Client: The most distinctive residue of this site is a methionine on a target helix, the only methionine in the patch. The target is the ethyl tert-butyl ether degradation protein EthD from *Stenotrophomonas chelatiphaga*, and the binder is an 85-residue minibinder. Here are the two sequences.

Target: MLVSYAGRLGDRFDREYYMTRHIPMVEEAWMPLGLQSTDVLFSANGDQEIAAVCLCKFKTEGAMHAALSAPETVAIMSDIERFTDIAPTRRILAGP
Starting binder: NRPKSLAEVLEEMIEEIKKTGDASKVYKEKQKDMGEFFANFTDDEEFTKENLKLFGELVEELEKGDNKKAIELAEKLIKNLKESQ

Computed backbone of the complex, before any changes:
Amino acid sequence: MLVSYAGRLGDRFDREYYMTRHIPMVEEAWMPLGLQSTDVLFSANGDQEIAAVCLCKFKTEGAMHAALSAPETVAIMSDIERFTDIAPTRRILAGP
Amino acid sequence: NRPKSLAEVLEEMIEEIKKTGDASKVYKEKQKDMGEFFANFTDDEEFTKENLKLFGELVEELEKGDNKKAIELAEKLIKNLKESQ
Repeated sequence: MLVSYAGRLGDRFDREYYMTRHIPMVEEAWMPLGLQSTDVLFSANGDQEIAAVCLCKFKTEGAMHAALSAPETVAIMSDIERFTDIAPTRRILAGP
Repeated sequence: NRPKSLAEVLEEMIEEIKKTGDASKVYKEKQKDMGEFFANFTDDEEFTKENLKLFGELVEELEKGDNKKAIELAEKLIKNLKESQ
């Protein structure tokens, strides 16, 4: 699952909070439910259409769906306003 | 079975808060229904910047157990969600 924050220069995105608070929250909530890794990338410069992405790898598609529907996901979604005003988007991607 | 919309979950939550007087307990009971909404969330949902902020504030007041503020924020979010449809 690829999570994207489509943003522009001047949009609020607190990178330090994301890496030190939000990502650990996601890992704590979803690793017991089959999350295997989170790989975060930020825009290399300020005029790109992406502020941040996170590639969230799950053991199976079923584990991904179970994690997204878990009660812990409410806390994850409610935390977003702490670091950004950008609404996230999701893309479901298959590996080779 | 169709998953409940966020507006439907919030309406149920308001009624339970009014009956029980315990917003934090009702929040814990409704977390699964909210999680199921997010599992079916798509990019064509209008979860605007305003609604994202309202949702974060609502969860904060629910966790604190502030019944009045939680109901006020939930009603505002419900109105916004229904207006986007």

What surrounds that methionine, and how far can we trust the picture?

Consultant: It is the target's Met77, and in the starting design the binder's Phe38 and Phe55 both rest against it. The site also takes in helical residues from Leu68 to Arg82, the loop residues Asp85, Ala87 and Pro88, and a strand from Thr89 to Arg91. Nothing here is measured: structures and binding effects alike are a model's predictions.

Client: Assess whether Gln31→Phe + Asp43→Asn damages binding to the target.

Consultant: It does; predicted binding suffers, and the best design so far stays as it is. Gln31, on binder helix 2, lies against the target's Pro71, while Asp43, in a loop, forms a salt bridge with the target's Arg91. The model finds no reliable placement for either replacement. Asparagine carries no charge to pair with Arg91, which may contribute, but the two changes aren't separated.

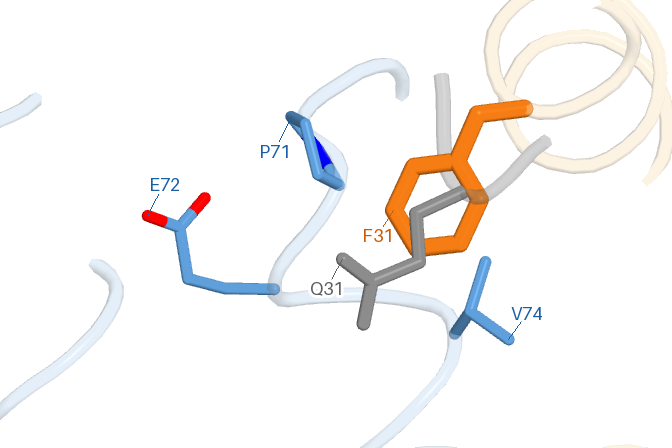
Gln31→Phe near the target's Pro71, Glu72 and Val74, with the old side chain gray, the new one orange and target residues blue. In every panel, a dashed line is a polar contact in that particular model; a bond that most other predictions lack is treated as absent in the text.

Client: After Lys49→His, does the binder bind the target more or less avidly?

Consultant: Apparently neither; predicted binding looks about the same, and the change isn't kept. Lys49, on binder helix 3, packs against the target's Asp85. His49 keeps that contact, and its side chain adds a hydrogen bond to Asp85's backbone. The contacts don't show why an extra bond brings no predicted gain.

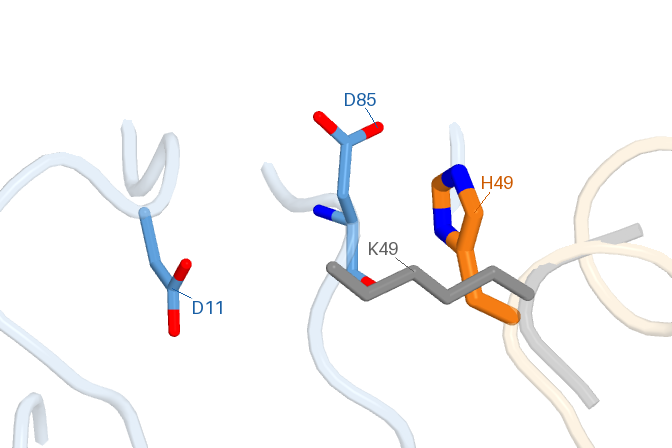
Lys49→His, shown with the target's Asp11 and Asp85.

Client: Does Ala39→Gly improve binding, or is it a liability?

Consultant: It improves predicted binding by a large margin, and Gly39 is carried forward. Ala39, on helix 2, sits against the target's Leu68 and Ser69. With glycine there, the binder's backbone hydrogen-bonds to the backbone of Leu68, and Glu36 gains a similar backbone bond with Ser69. The likely reason is size: glycine has no side chain to hold the two backbones apart.

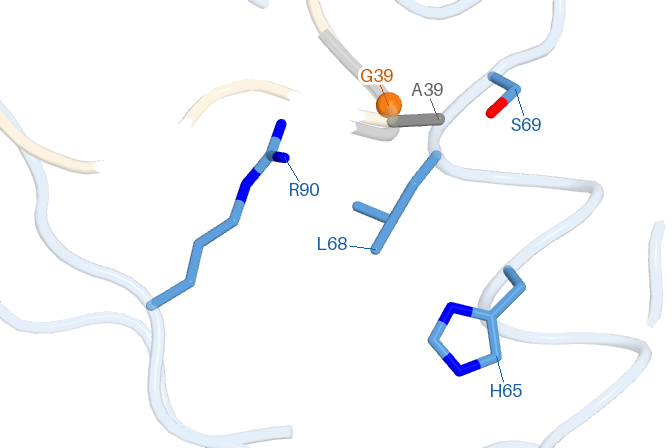
Ala39→Gly, shown with the target's His65, Leu68, Ser69 and Arg90.

Client: Is the binding of the binder to the target lower or higher after Phe41→Met + Thr42→Ser?

Consultant: Higher, the model predicts, and both changes are kept. Phe41, in the loop after helix 2, only grazes the target's Arg90; Met41 makes a hydrogen bond to Arg90 through its backbone. Residue 42 has no steady target contact before or after. The new bond may help, but the pair is never split, so neither change earns the credit alone.

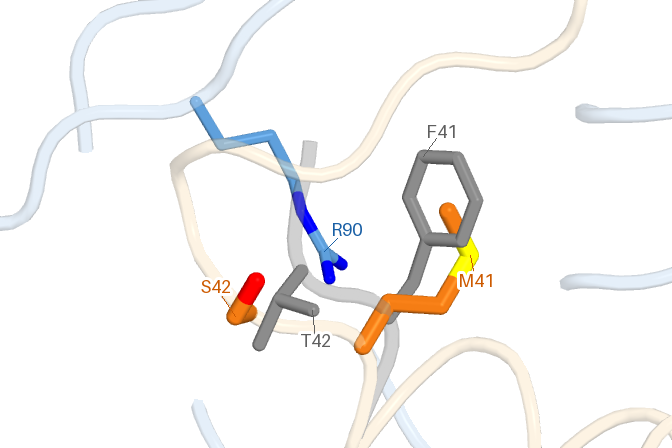
Phe41→Met + Thr42→Ser, shown with the target's Arg90.

Client: Should Glu36→Val + Asn40→Asp be considered a gain-of-binding variant?

Consultant: No, it loses binding heavily by prediction, and the best design so far is unchanged. Glu36 holds the backbone bond with the target's Ser69, and Asn40 lightly touches the same residue. The variant has no dependable pose. Since the Glu36 bond runs through the backbone, swapping its side chain needn't remove it, so the contacts leave the size of this loss unexplained.

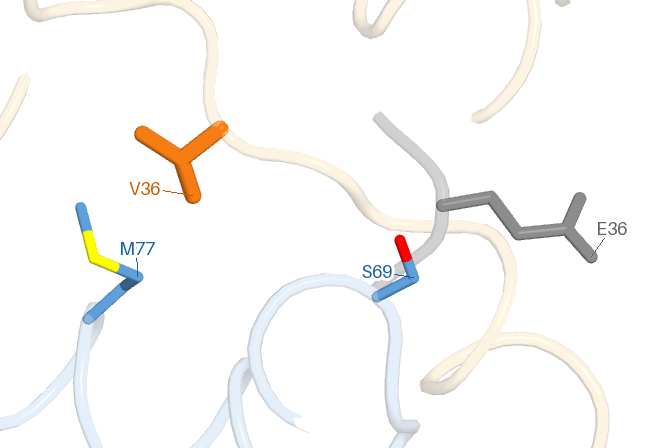
Glu36→Val, with the variant laid onto the earlier design's pose, near the target's Ser69 and Met77.

Client: Would you be able to tell me whether Gly39→Ser + Phe55→Glu damages the interface between this binder and the target?

Consultant: Yes, binding likely suffers, and badly, so neither change is kept. Gly39 provides the backbone bond to the target's Leu68, and Phe55, on helix 3, packs against Val74, Met77 and Ser78. The model can't place the replacements with confidence. A charged glutamate is probably a poor substitute for phenylalanine beside Val74 and Met77, though Ser39 may share the blame.

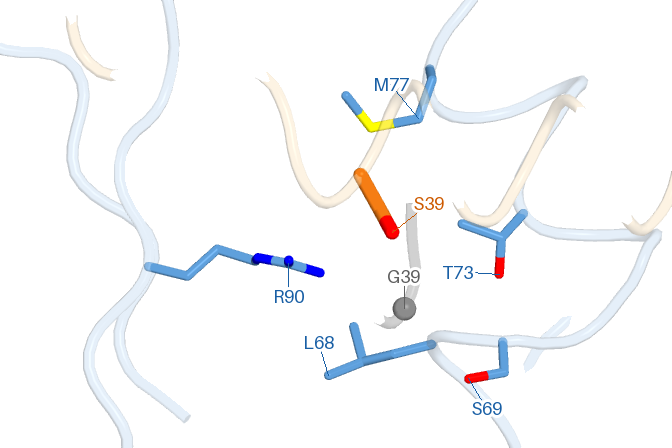
Gly39→Ser, with the variant laid onto the earlier design's pose, near the target's Leu68, Ser69, Thr73, Met77 and Arg90.

Client: Assess whether Asn40→Asp + Met41→Phe damages binding to the target.

Consultant: It does; predicted binding falls sharply, and Asn40 and Met41 stay. Asn40 lightly touches the target's Ser69, and Met41 has its backbone bond to Arg90. No trustworthy pose emerges for the variant. Phenylalanine was already at position 41 in an earlier, weaker best design, so Asp40 is a reasonable suspect, but it is never tried alone.

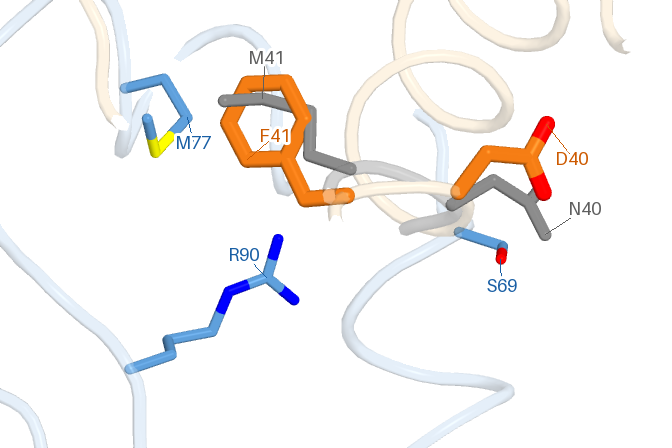
Asn40→Asp + Met41→Phe, shown with the target's Ser69, Met77 and Arg90.

Client: After Gln31→Leu + Phe47→Met, does the binder bind the target more or less avidly?

Consultant: More avidly, the model suggests, and both changes are carried forward. Leu31 still meets the target's Pro71 and now reaches Val74 too. Residue 47, in a loop, only skims Ala87 either way, and Met41 loses its backbone bond to Arg90. Nonpolar leucine plausibly suits Pro71 and Val74 better than polar glutamine does. Being nonpolar isn't a guarantee, though: the variant with the larger Phe31 does worse, alongside Asp43→Asn.

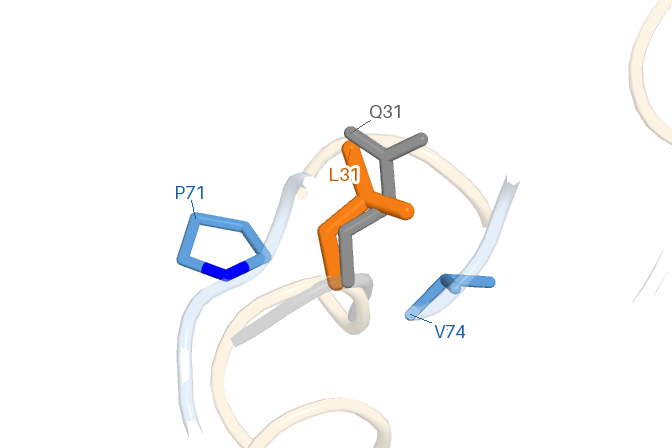
Gln31→Leu, shown with the target's Pro71 and Val74.

Client: Does Tyr27→His + Asp44→His improve binding, or is it a liability?

Consultant: It's a serious liability by prediction, and it isn't kept. Tyr27, on helix 2, packs against the target's Val74, whereas Asp44 has no steady target contact. The variant's pose is too uncertain to read. Histidine is smaller and more polar than tyrosine, so it may cover Val74 less well, but His44 can't be ruled out as a cause.

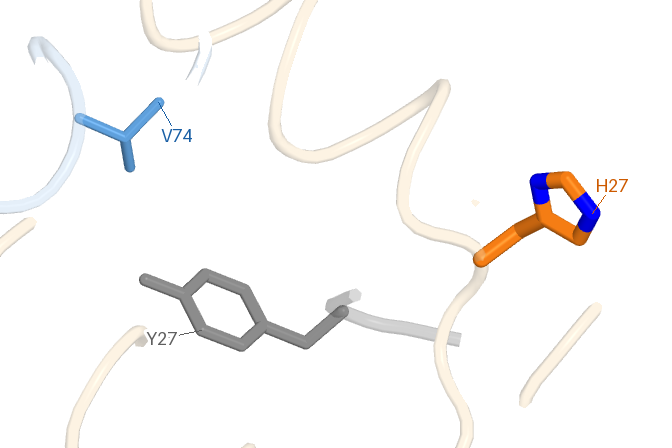
Tyr27→His, with the variant laid onto the earlier design's pose, near the target's Val74.

Client: Is the binding of the binder to the target lower or higher after Phe38→Arg?

Consultant: Much lower, according to the model, so Phe38 stays. It rests against the target's Val74 and Met77 and bonds to Arg90 through its backbone. Arg38 gets no reliable placement. As the only change, it carries the whole predicted loss, probably because a positive charge fits poorly against nonpolar Val74 and Met77.

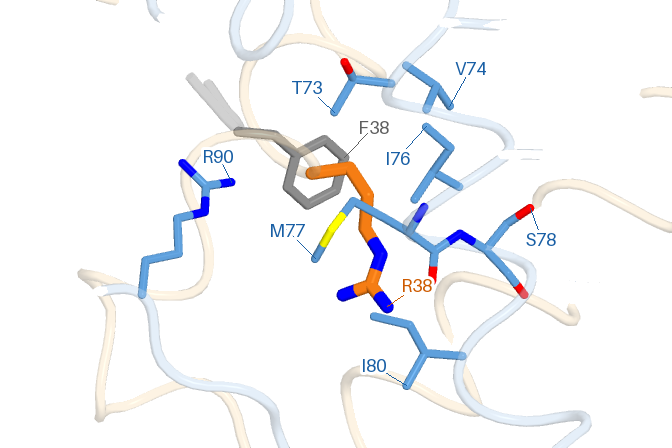
Phe38→Arg, with the variant laid onto the earlier design's pose, near the target's Thr73, Val74, Ile76, Met77, Ser78, Ile80 and Arg90.

Client: Should Lys32→Glu + Gly35→Thr be considered a gain-of-binding variant?

Consultant: No, it is predicted to lose a great deal of binding, and the best design so far stands. Lys32 just brushes the target's Ser69 and Pro71. Gly35 makes light contact with Leu68, Ser69, Ala70 and Val74. The model settles on no clear pose. Threonine's added bulk in that close spot is a plausible cause, but Glu32 also reverses a charge, and the two aren't tested apart.

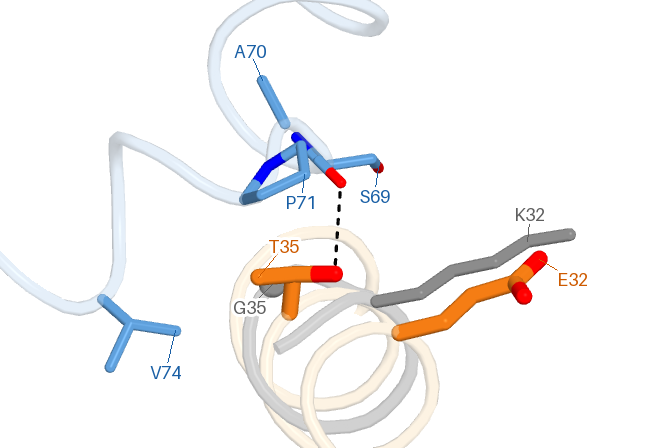
Lys32→Glu + Gly35→Thr, shown with the target's Ser69, Ala70, Pro71 and Val74.

Client: Would you be able to tell me whether Met34→Leu + Phe55→Tyr damages the interface between this binder and the target?

Consultant: Yes, binding likely suffers, again by a large margin, and neither change is kept. Leu34 packs against the target's Val74 just as Met34 does. Tyr55 keeps Met77 and Ser78, but trades its packing against Val74 for a side-chain hydrogen bond to that residue's backbone. Leu31 also loses Pro71. These shifts look too modest to explain so large a predicted drop.

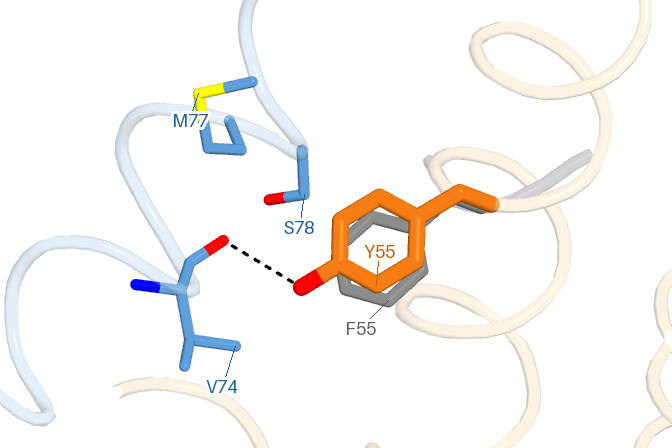
Phe55→Tyr, shown with the target's Val74, Met77 and Ser78.

Client: Assess whether Lys53→Arg damages binding to the target.

Consultant: It doesn't; predicted binding is stable, and lysine remains. Both side chains, on helix 3, only lightly touch the target's Glu81. Both are also positively charged, which probably explains why the swap matters so little.

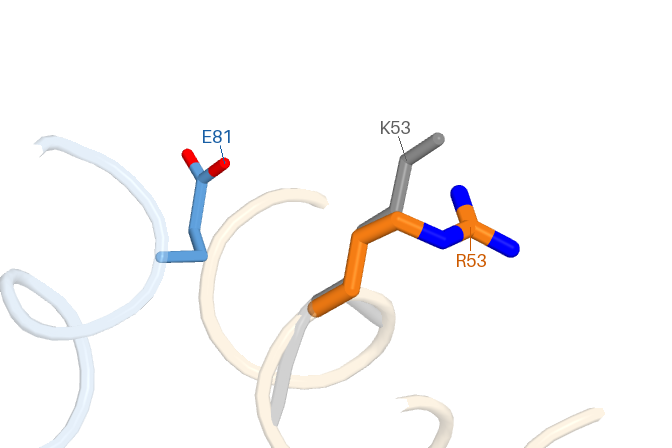
Lys53→Arg, shown with the target's Glu81.

Client: After Met41→His, does the binder bind the target more or less avidly?

Consultant: Less avidly, the model predicts, so Met41 stays. In the current design it has only a glancing contact with the target's Arg90, and His41 has much the same. The contacts therefore don't account for the loss.

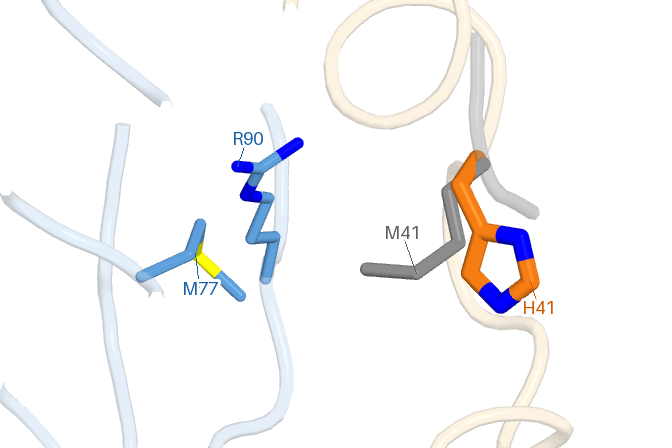
Met41→His, shown with the target's Met77 and Arg90.

Client: Does Gly39→Trp + Thr48→Ala improve binding, or is it a liability?

Consultant: It's a severe liability by prediction, and it is set aside. Gly39 holds the backbone bond to the target's Leu68, while Thr48, in a loop, merely grazes Ala87. The variant has no pose worth reading. Tryptophan's bulk probably can't fit where the backbones run so close, though Ala48 is not cleared.

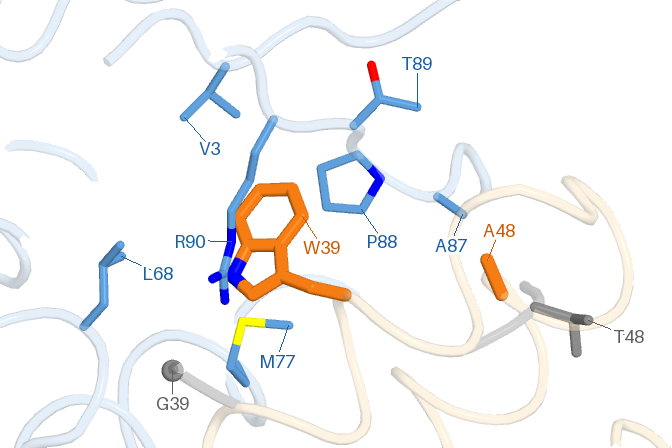
Gly39→Trp + Thr48→Ala, with the variant laid onto the earlier design's pose, near the target's Val3, Leu68, Met77, Ala87, Pro88, Thr89 and Arg90.

Client: Is the binding of the binder to the target lower or higher after Met41→Glu + Lys49→Met?

Consultant: Neither; it is predicted to be essentially the same, and the changes aren't kept. Glu41 has no steady target contact. Met49 spreads over the target's Ile80, Glu81, Asp85, Ile86 and Ala87, and Lys53 now packs against Glu81, while Phe38 loses Val74. All that extra contact brings no predicted gain; one change may offset the other, but this variant can't show it.

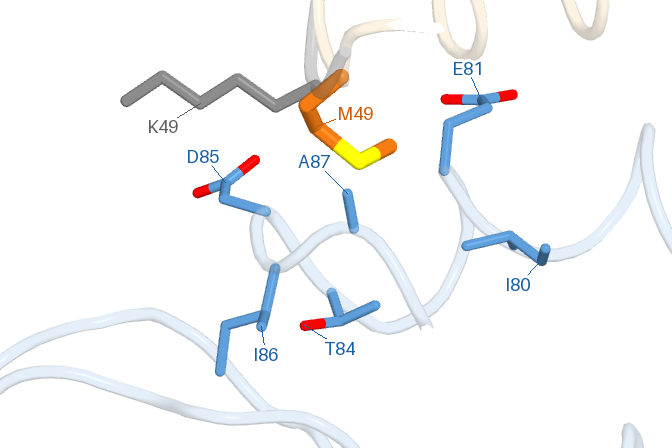
Lys49→Met, shown with the target's Ile80, Glu81, Thr84, Asp85, Ile86 and Ala87.

Client: Should Lys49→Ala be considered a gain-of-binding variant?

Consultant: Yes, it gains binding by prediction, and Ala49 is kept. Alanine only skims the target's Asp85 and Ala87, where lysine packed against Asp85. Lys53 again settles against Glu81, and Phe38 again gives up Val74. Those two shifts also accompany the neutral Met49 variant, so they don't explain the gain.

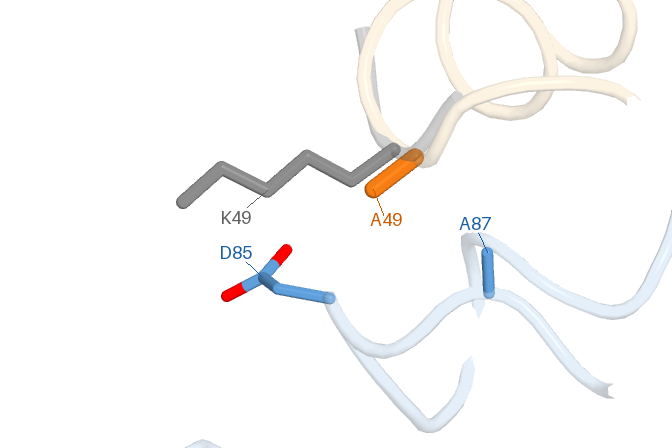
Lys49→Ala, shown with the target's Asp85 and Ala87.

Client: Where does that leave the binder?

Consultant: This is the best design overall, predicted to bind far better than the start. It carries Gln31→Leu, Ala39→Gly, Phe41→Met, Thr42→Ser, Phe47→Met and Lys49→Ala.

Final binder: NRPKSLAEVLEEMIEEIKKTGDASKVYKEKLKDMGEFFGNMSDDEEMTAENLKLFGELVEELEKGDNKKAIELAEKLIKNLKESQ

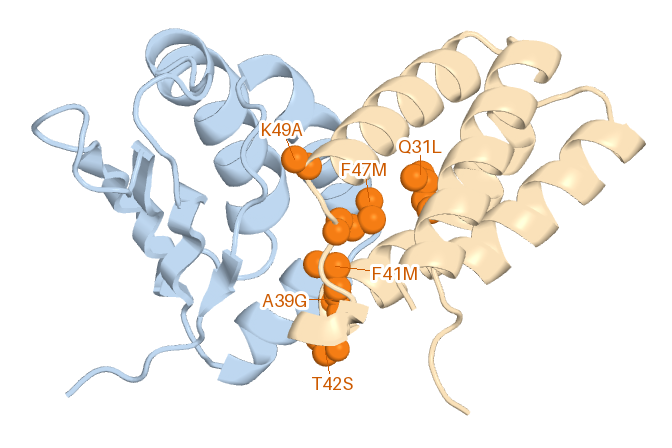
The whole final complex, with the target pale blue, the binder pale orange, and side chains that differ from the start as orange spheres.

Client: So what does this target want from a binder?

Consultant: The predictions favor a nonpolar core on two binder helices. Phe38 and Phe55 cover the target's Met77, with Phe55 also on Val74, where Tyr27, Leu31 and Met34 join it. Arginine at 38 is clearly disfavored; glutamate or tyrosine at 55, and histidine at 27, appear only in paired variants that fare badly.

Position 39 favors glycine, whose backbone meets the target's Leu68 beside Glu36's backbone bond to Ser69. Alanine is predicted to be much weaker there, and serine and tryptophan fail in pairs. Gly35 is probably best left small too.

Around the edge, charge matching looks sensible: Asp43 with the target's Arg91, Glu60 with Arg82, and a positive residue at 53 near Glu81. Only the last is tested alone, and there arginine does as well as lysine. At 49, small alanine is favored over lysine, while histidine is merely neutral, so more contact isn't automatically better. At 41, methionine is favored over histidine, for reasons the contacts don't reveal.

What to avoid, then, is charge in the nonpolar core, bulk where the backbones meet, and, more tentatively, aspartate at 40, which appears in two poor variants but never by itself.